# Edits to a minibinder against a Mycobacteriales NAD(P)-dependent oxidoreductase

Target, an NAD(P)-dependent oxidoreductase from Mycobacteriales: MTFTRHSVSFLGLGDMGSVLARTAMNAGHPTLVWNRTAARTAALVEEGATAAADPAQALDADLIVVCLFDQASVHEVLDPVVHRLAGRRLVNLTTTSPNGARELARWAASHGAEYLDGGIMATPEMIATPQSAILYSGSATAFEEHRELLELWGATEFFGDDVKTGLRVAGV

Starting binder: MTEEERKDKEDRAFGKKLLMIYARMVEFAEENGKDVEEYAEIAERKIQERLEKYKVFMEKKYKR

Co-folded model of the target and the binder:
């Protein structure tokens, strides 16, 4: 039995975002949820999550998970509250192009946030099954410190820095 | 080992990982009564997206 688990927030409660949030909450993580359509939070709140009134509130968590429709949506939600990103840890599970992921990594870094990019190799129904996998790149510190949470959703693979080359892996 | 031999080894390892992911998604569909052809298509799309990111990552790593 653990006494404390990292808090986690979810920005975006489509089918994927909802199942990710429910899985984290059921594992005992303090779970904060936000969605553009606020009614989408109701089921998770009844199950024990906390609804954030706005995206700024959703940034007050140990890990901030973004699972929105596209990269433009990530900017629409976070640009207005970008001043709250300093010192935060973002995990972007929204589908992005390679150039888009690099842009998001640079954008997060320019505002003082750590960034993890994740490629979900699963459908929502596969989350938390042995067949689920998520491939991560970006902040090694964020990945390692939150590995236990990240592994709840599926097998993880991290494309860490290659120390020999000094390669940054965020957004690749 | 040369830089090119190292890259080839990494490429083959990544390719095997993607094949395993494809197989797992199809297996899930078969075991859970999902549309196997639909899941295979989803797997292909996700794999292609990841290959694009991997190619960029490897070009940067090996400075091509």
């Amino acid at each position: 039995m653990t006494f404390t688990r990292h808090s986690v927030s979810f920005l975006g409660l489509g089918d994927m975002g909802s199942v990710l949030a429910r899985t984290a909450m059921n594992a005992g993580h303090p779970t904060l949820v936000w969605n553009r359509t606020a009614a989408r939070t109701a089921a998770l709140v009844e199950e024990g999550a906390t609804a954030a009134a706005d995206p700024a509130q959703a940034l007050d968590a140990d890990l901030i998970v973004v699972c929105l429709f596209d990269q433009a949506s990530v900017h629409e939600v976070l640009d207005p509250v970008v001043h709250r990103l300093a010192g935060r840890r973002l995990v972007n599970l929204t589908t992005t192009s390679p150039n888009g992921a690099r842009e998001l990594a640079r954008w997060a870094a320019s505002h003082g946030a750590e960034y993890l990019d994740g490629g979900i190799m699963a459908t929502p129904e596969m989350i938390a099954t042995p067949q689920s996998a998520i491939l991560y790149s970006g902040s090694a510190t964020a990945f390692e410190e939150h590995r236990e949470l990240l592994e709840l959703w599926g097998a993880t693979e991290f494309f860490g820095d290659d120390v020999k080359t000094g390669l940054r892996v965020a957004g690749v | 080992m040369t830089e090119e031999e190292r890259k080839d080894k990494e490429d083959r390892a990544f390719g095997k990982k993607l094949l395993m992911i494809y197989a797992r998604m199809v297996e899930f569909a078969e075991e859970n009564g999902k549309d196997v052809e639909e899941y295979a298509e989803i797997a292909e799309r996700k794999i292609q997206e990841r290959l694009e990111k991997y190619k960029v990552f490897m070009e940067k790593k090996y400075k091509r």

All structures and effects on binding described here were computed predictions, not laboratory measurements.

## Trial 1: I21W and F28T

With I to W at position 21 and F to T at position 28, the binder's predicted affinity was flagged as down, and the starting design remained the running best. Binder I21 had rested on target M121, and the larger W also reached L135 and F159. Binder F28 had covered target E125, M126 and Q131, whereas T only grazed R102 in a different pose. Losing that ring may have outweighed the added contacts.

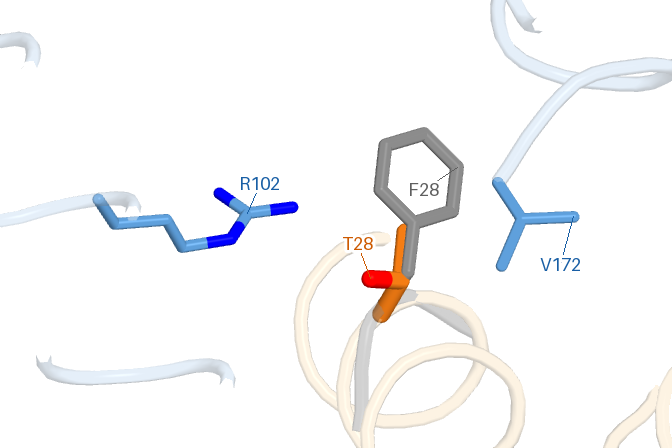
F to T at position 28 near target R102 and V172, with the old binder laid onto the new pose (old side chain gray, new orange, target residues blue). In every panel, a dashed line is a polar contact in that particular model; the description keeps to bonds found in a majority of the models.

## Trial 2: R50A and Y54I

The variant assessed next carried R to A at position 50 and Y to I at position 54, and its predicted binding was stronger than that of the running best. Both edits were kept. Binder R50 had lain against target L135, while A only brushed M121 and L135. Binder Y54 had grazed target V172, while I packed against F159. The pose shifted, bringing binder V56 onto target R102 and giving up contacts with target V172 and L167. Removing a long, charged side chain from a nonpolar patch may have let the helix settle better.

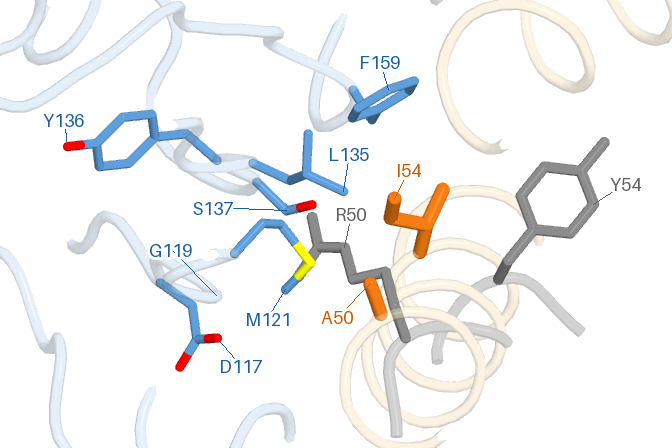
R to A at position 50 and Y to I at position 54, with target M121, L135 and F159.

## Trial 3: K53T and F57S

The affinity of the variant with K to T at position 53 and F to S at position 57 was estimated to be lower than that of the running best. Binder K53 had hydrogen-bonded to target T96 and formed a salt bridge with D117, but the short, neutral T retained only the packing on target P98. Binder S57 lost the ring's contact with target S137 and just reached V163. Either loss could have contributed, and neither edit was kept.

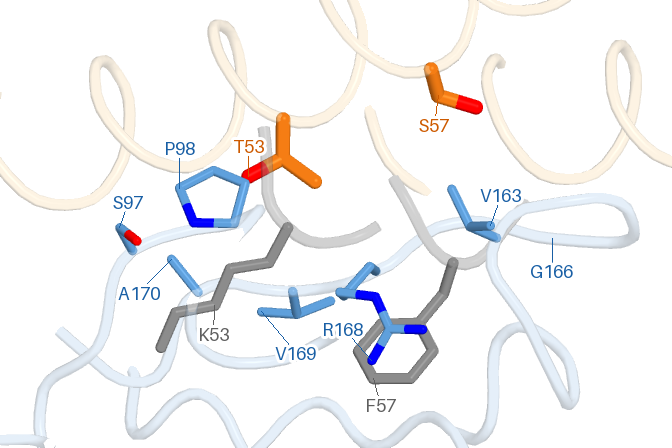
K to T at position 53 and F to S at position 57, with target S97, P98 and V163.

## Trial 4: K34E and Y39W

K to E at position 34 with Y to W at position 39 gave a large predicted affinity loss and was dropped. The variant could not be placed reliably. Previously, binder K34 had formed a salt bridge with target E125, and binder Y39 had hydrogen-bonded to target T123 while lying against M126. Charge repulsion and loss of the tyrosine hydroxyl were both plausible causes.

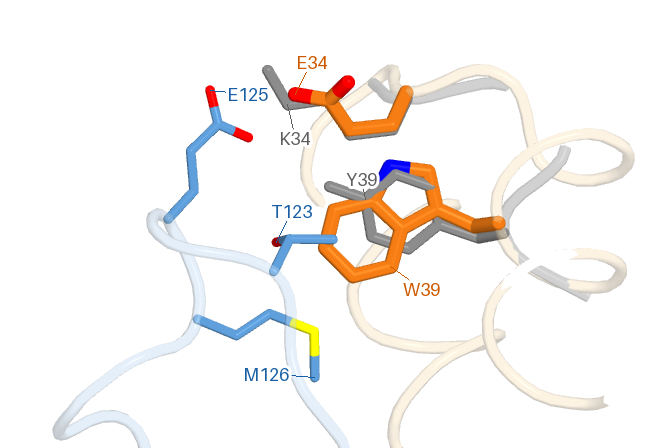
Y to W at position 39 and K to E at position 34, laid onto the earlier pose beside target T123, E125 and M126.

## Trial 5: F28L and F57W

For F to L at position 28 and F to W at position 57, predicted affinity was sharply down, and the running best stood. No dependable pose emerged. Binder L28 may have covered target E125, M126 and Q131 less well than the flat ring had, or binder W57 may have been too bulky where F had met target S137.

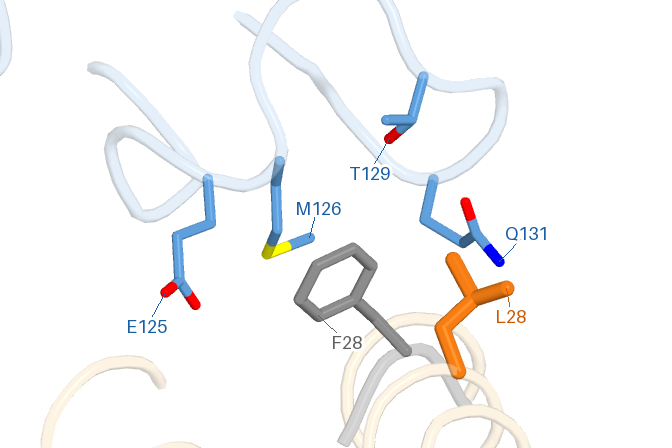
F to L at position 28, laid onto the earlier pose beside target E125, M126 and Q131.

## Trial 6: K17E and I47P

This trial assessed K to E at position 17 with I to P at position 47, and modelled binding was far weaker than that of the running best. The pose was uncertain, and both edits were discarded. Binder K17 had formed a salt bridge with target E157, which E would be expected to repel. Binder I47 had made no lasting target contact, but proline may have disrupted the second helix.

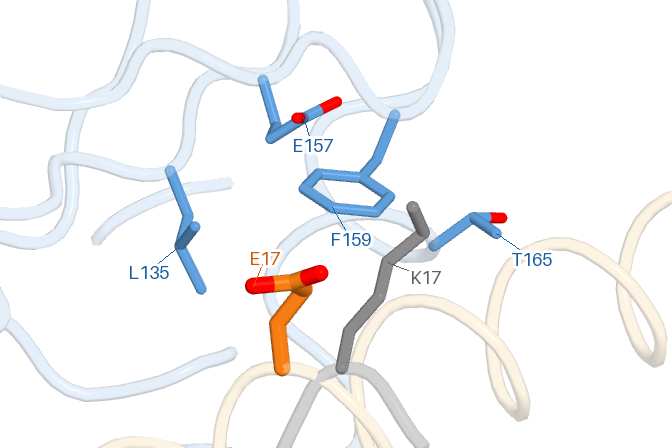
K to E at position 17, with target L135, E157 and F159.

## Trial 7: I21L and M58L

With I to L at position 21 and M to L at position 58, affinity was estimated to be far below that of the running best, which was retained. Binder L21 still met target M121 and L135 and added A133, while position 58 had no stable contact before or after. The pose shifted, costing binder K53 a hydrogen bond to target T96 and separating binder I54 from target F159. These distant losses may have mattered, since the local contacts did not explain the drop.

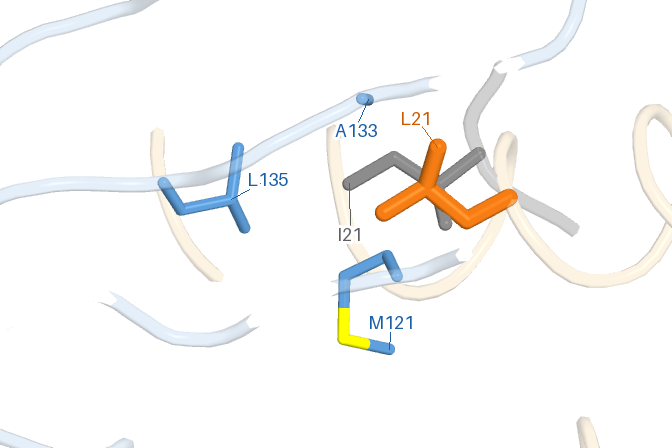
I to L at position 21, with target M121, A133 and L135.

## Trial 8: K46Y and K60Y

K to Y at position 46 with K to Y at position 60 brought a large loss of predicted affinity and was not carried forward. Binder K46 had hydrogen-bonded to the backbone of target I120, whereas Y bonded to that of A122, still touching M121. Binder position 60 grazed target R102 either way. The ring at position 46 may have displaced the helix, as binder K53 lost its salt bridge with target D117 and a hydrogen bond to T96.

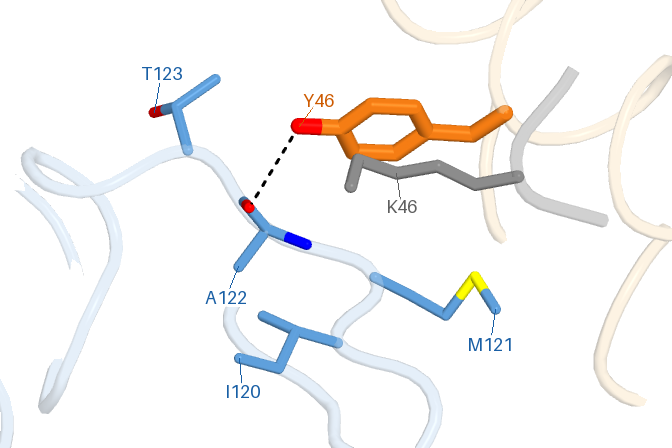
K to Y at position 46, with target I120, M121 and A122.

## Trial 9: F14A and V56I

For F to A at position 14 and V to I at position 56, predicted affinity was essentially flat, and the running best was unchanged. Binder A14 gave up the ring's packing on target F159, while binder I56 kept target R102 and added P98. The effects may have cancelled, or both may have been small.

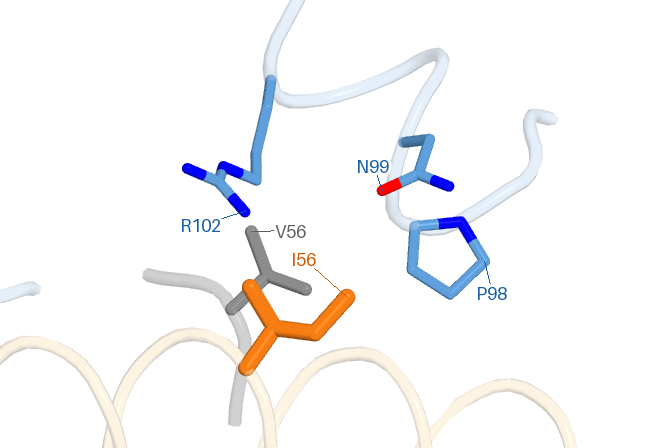
V to I at position 56, with target P98, N99 and R102.

## Trial 10: L18M and Y39Q

Assessed here were L to M at position 18 and Y to Q at position 39, and predicted binding was much weaker than that of the running best. Neither was kept. Binder M18 packed against target L135, which L had scarcely reached. Binder Q39 lost the hydrogen bond to target T123 and only skimmed T123 and M126. A flexible amide probably could not replace a ring that both packed and positioned a hydroxyl.

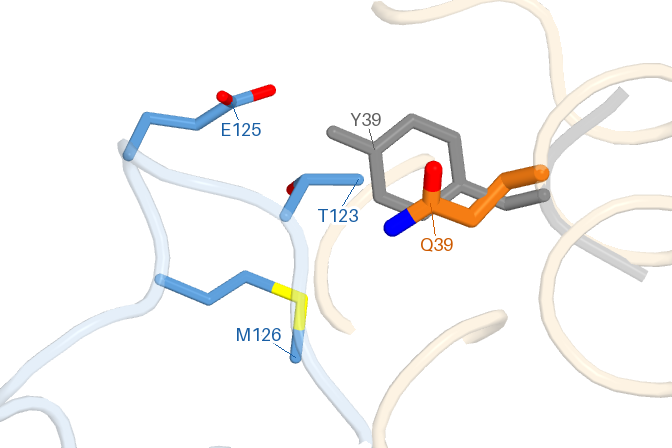
Y to Q at position 39, with target T123, E125 and M126.

## Trial 11: F14L and K53Y

The variant with F to L at position 14 and K to Y at position 53 had an estimated affinity far lower than that of the running best and was set aside. Binder L14 preserved the contact with target F159. In a shifted pose, binder Y53 lay against target P98, K164 and T165 but lacked the lysine's bonds to T96 and D117. As in trial 3, this suggested that the site favored a long, positively charged side chain.

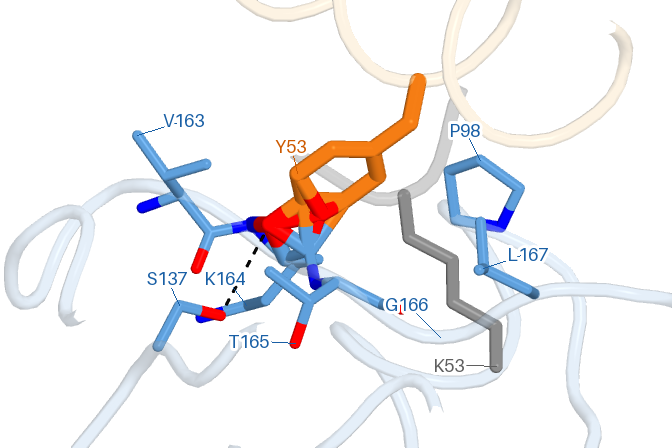
K to Y at position 53, with target P98, K164 and T165.

## Trial 12: K46Y and F57H

K to Y at position 46 with F to H at position 57 produced a large predicted affinity loss, leaving the running best in place. Binder Y46 again bonded to the backbone of target A122 instead of I120, and binder H57 lost the packing on target S137. Both variants containing Y46 shifted and cost binder K53 a hydrogen bond to target T96, which implicated that edit without isolating it.

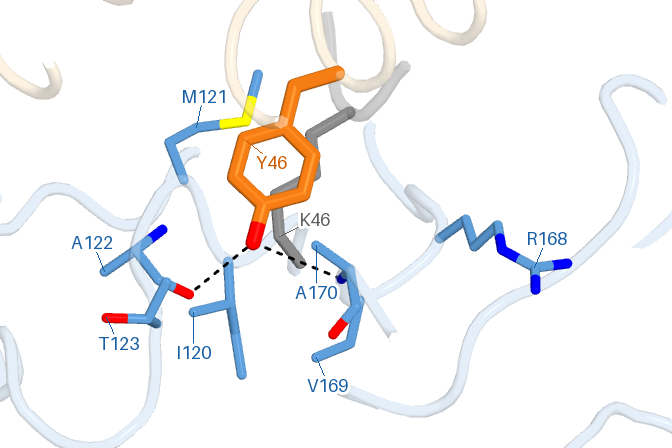
K to Y at position 46, with target I120, M121, A122 and V169.

## Trial 13: M58Q and K60Q

With M to Q at position 58 and K to Q at position 60, predicted affinity registered as roughly flat, and the edits were not adopted. Binder position 58 still had no persistent contact. Binder Q60 packed against target R102, which K had only grazed, perhaps because like charges no longer met, but this brought no evident benefit.

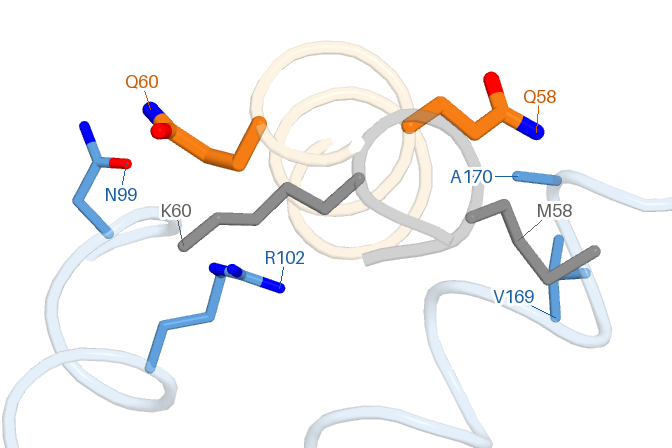
K to Q at position 60 and M to Q at position 58, with target N99 and R102 and the old binder laid onto the new pose.

## Trial 14: D11E and F57I

It was the variant with D to E at position 11 and F to I at position 57 that was assessed next, and its computed binding was stronger than that of the running best. Both edits were carried forward. Binder position 11 made no sustained contact in either form. Binder I57 lightly touched target S137 and F159, where F had packed on S137. The contacts did not clearly explain the gain.

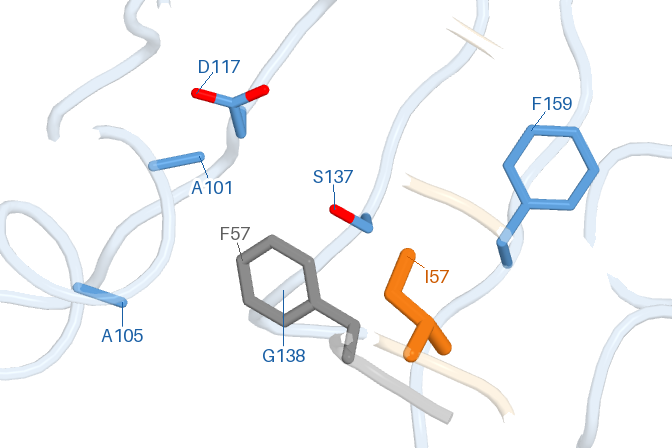
F to I at position 57, with target S137, G138 and F159.

## Trial 15: R24K and E31Q

After R to K at position 24 and E to Q at position 31, affinity was estimated to be higher than that of the running best, and both edits were kept. Binder K24 packed on target Q131 and binder Q31 hydrogen-bonded to it, just as their predecessors had. A neutral amide can both donate and accept hydrogen bonds, which may suit a glutamine partner, but the unchanged contacts left the cause open.

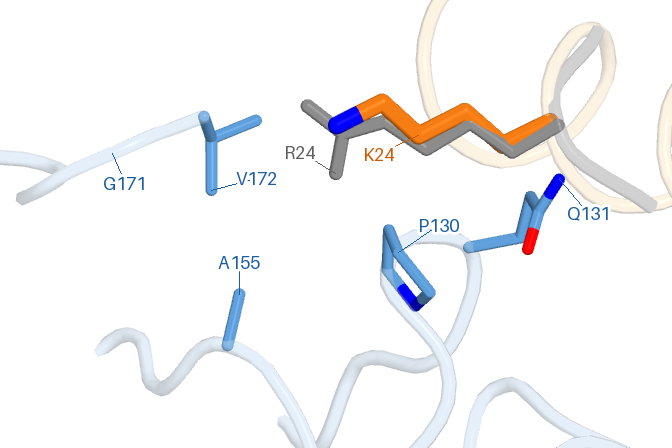
R to K at position 24, with target P130 and Q131.

## Trial 16: E11D and A50E

E to D at position 11 with A to E at position 50 gave a predicted affinity loss and was not retained. Binder position 11 again had no steady contact. Binder E50 pressed against target M121 and L135, which A had only brushed. The pose shifted, parting binder K53 from the target T96 backbone and binder I54 from target F159. Like R before it, E may have been too large or too polar for this patch.

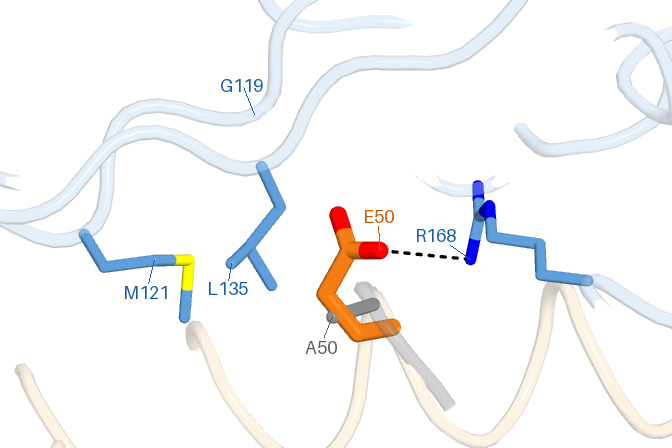
A to E at position 50, with target G119, M121 and L135.

## The final design and what the predictions favored

The best design came from trial 15 and was predicted to bind far better than the start. It carried D to E at position 11, R to K at position 24, E to Q at position 31, R to A at position 50, Y to I at position 54 and F to I at position 57.

Final binder: MTEEERKDKEERAFGKKLLMIYAKMVEFAEQNGKDVEEYAEIAERKIQEALEKIKVIMEKKYKR

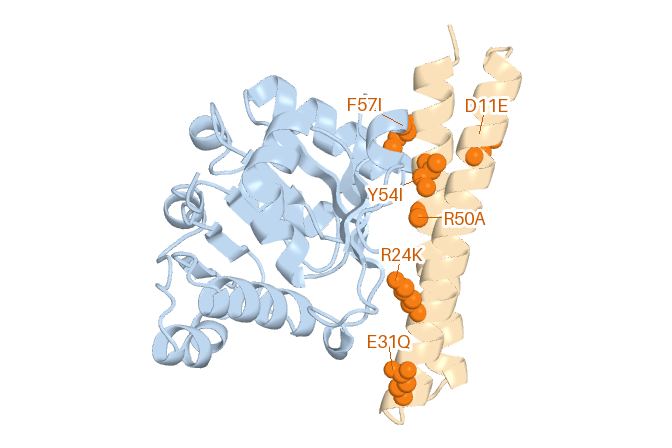
The final complex, with the target pale blue, the binder pale orange and side chains that differ from the start as orange spheres.

Because edits came in pairs, preferences at single positions remained inferences. The predictions favored a nonpolar center, with binder I21 on target M121, A133 and L135, binder M25 and aromatic F28 on target M126, and binder F14, I54 and I57 around target F159. A small residue was favored at binder position 50.

Around that center, they favored specific polar partners: binder K46 for the target I120 backbone, binder K53 for target T96 and D117, binder K34 for target E125, binder Y39 for target T123 and E125, and binder K24 and Q31 for target Q131.

The predictions disfavored variants that replaced binder I21, F28, Y39, K46 or K53, reversed the charge at position 17 or 34, or put proline in the second helix, a long charged residue at position 50, or S, H or W at position 57. Extra packing was generally not favored when it came with a shift that broke the existing polar contacts.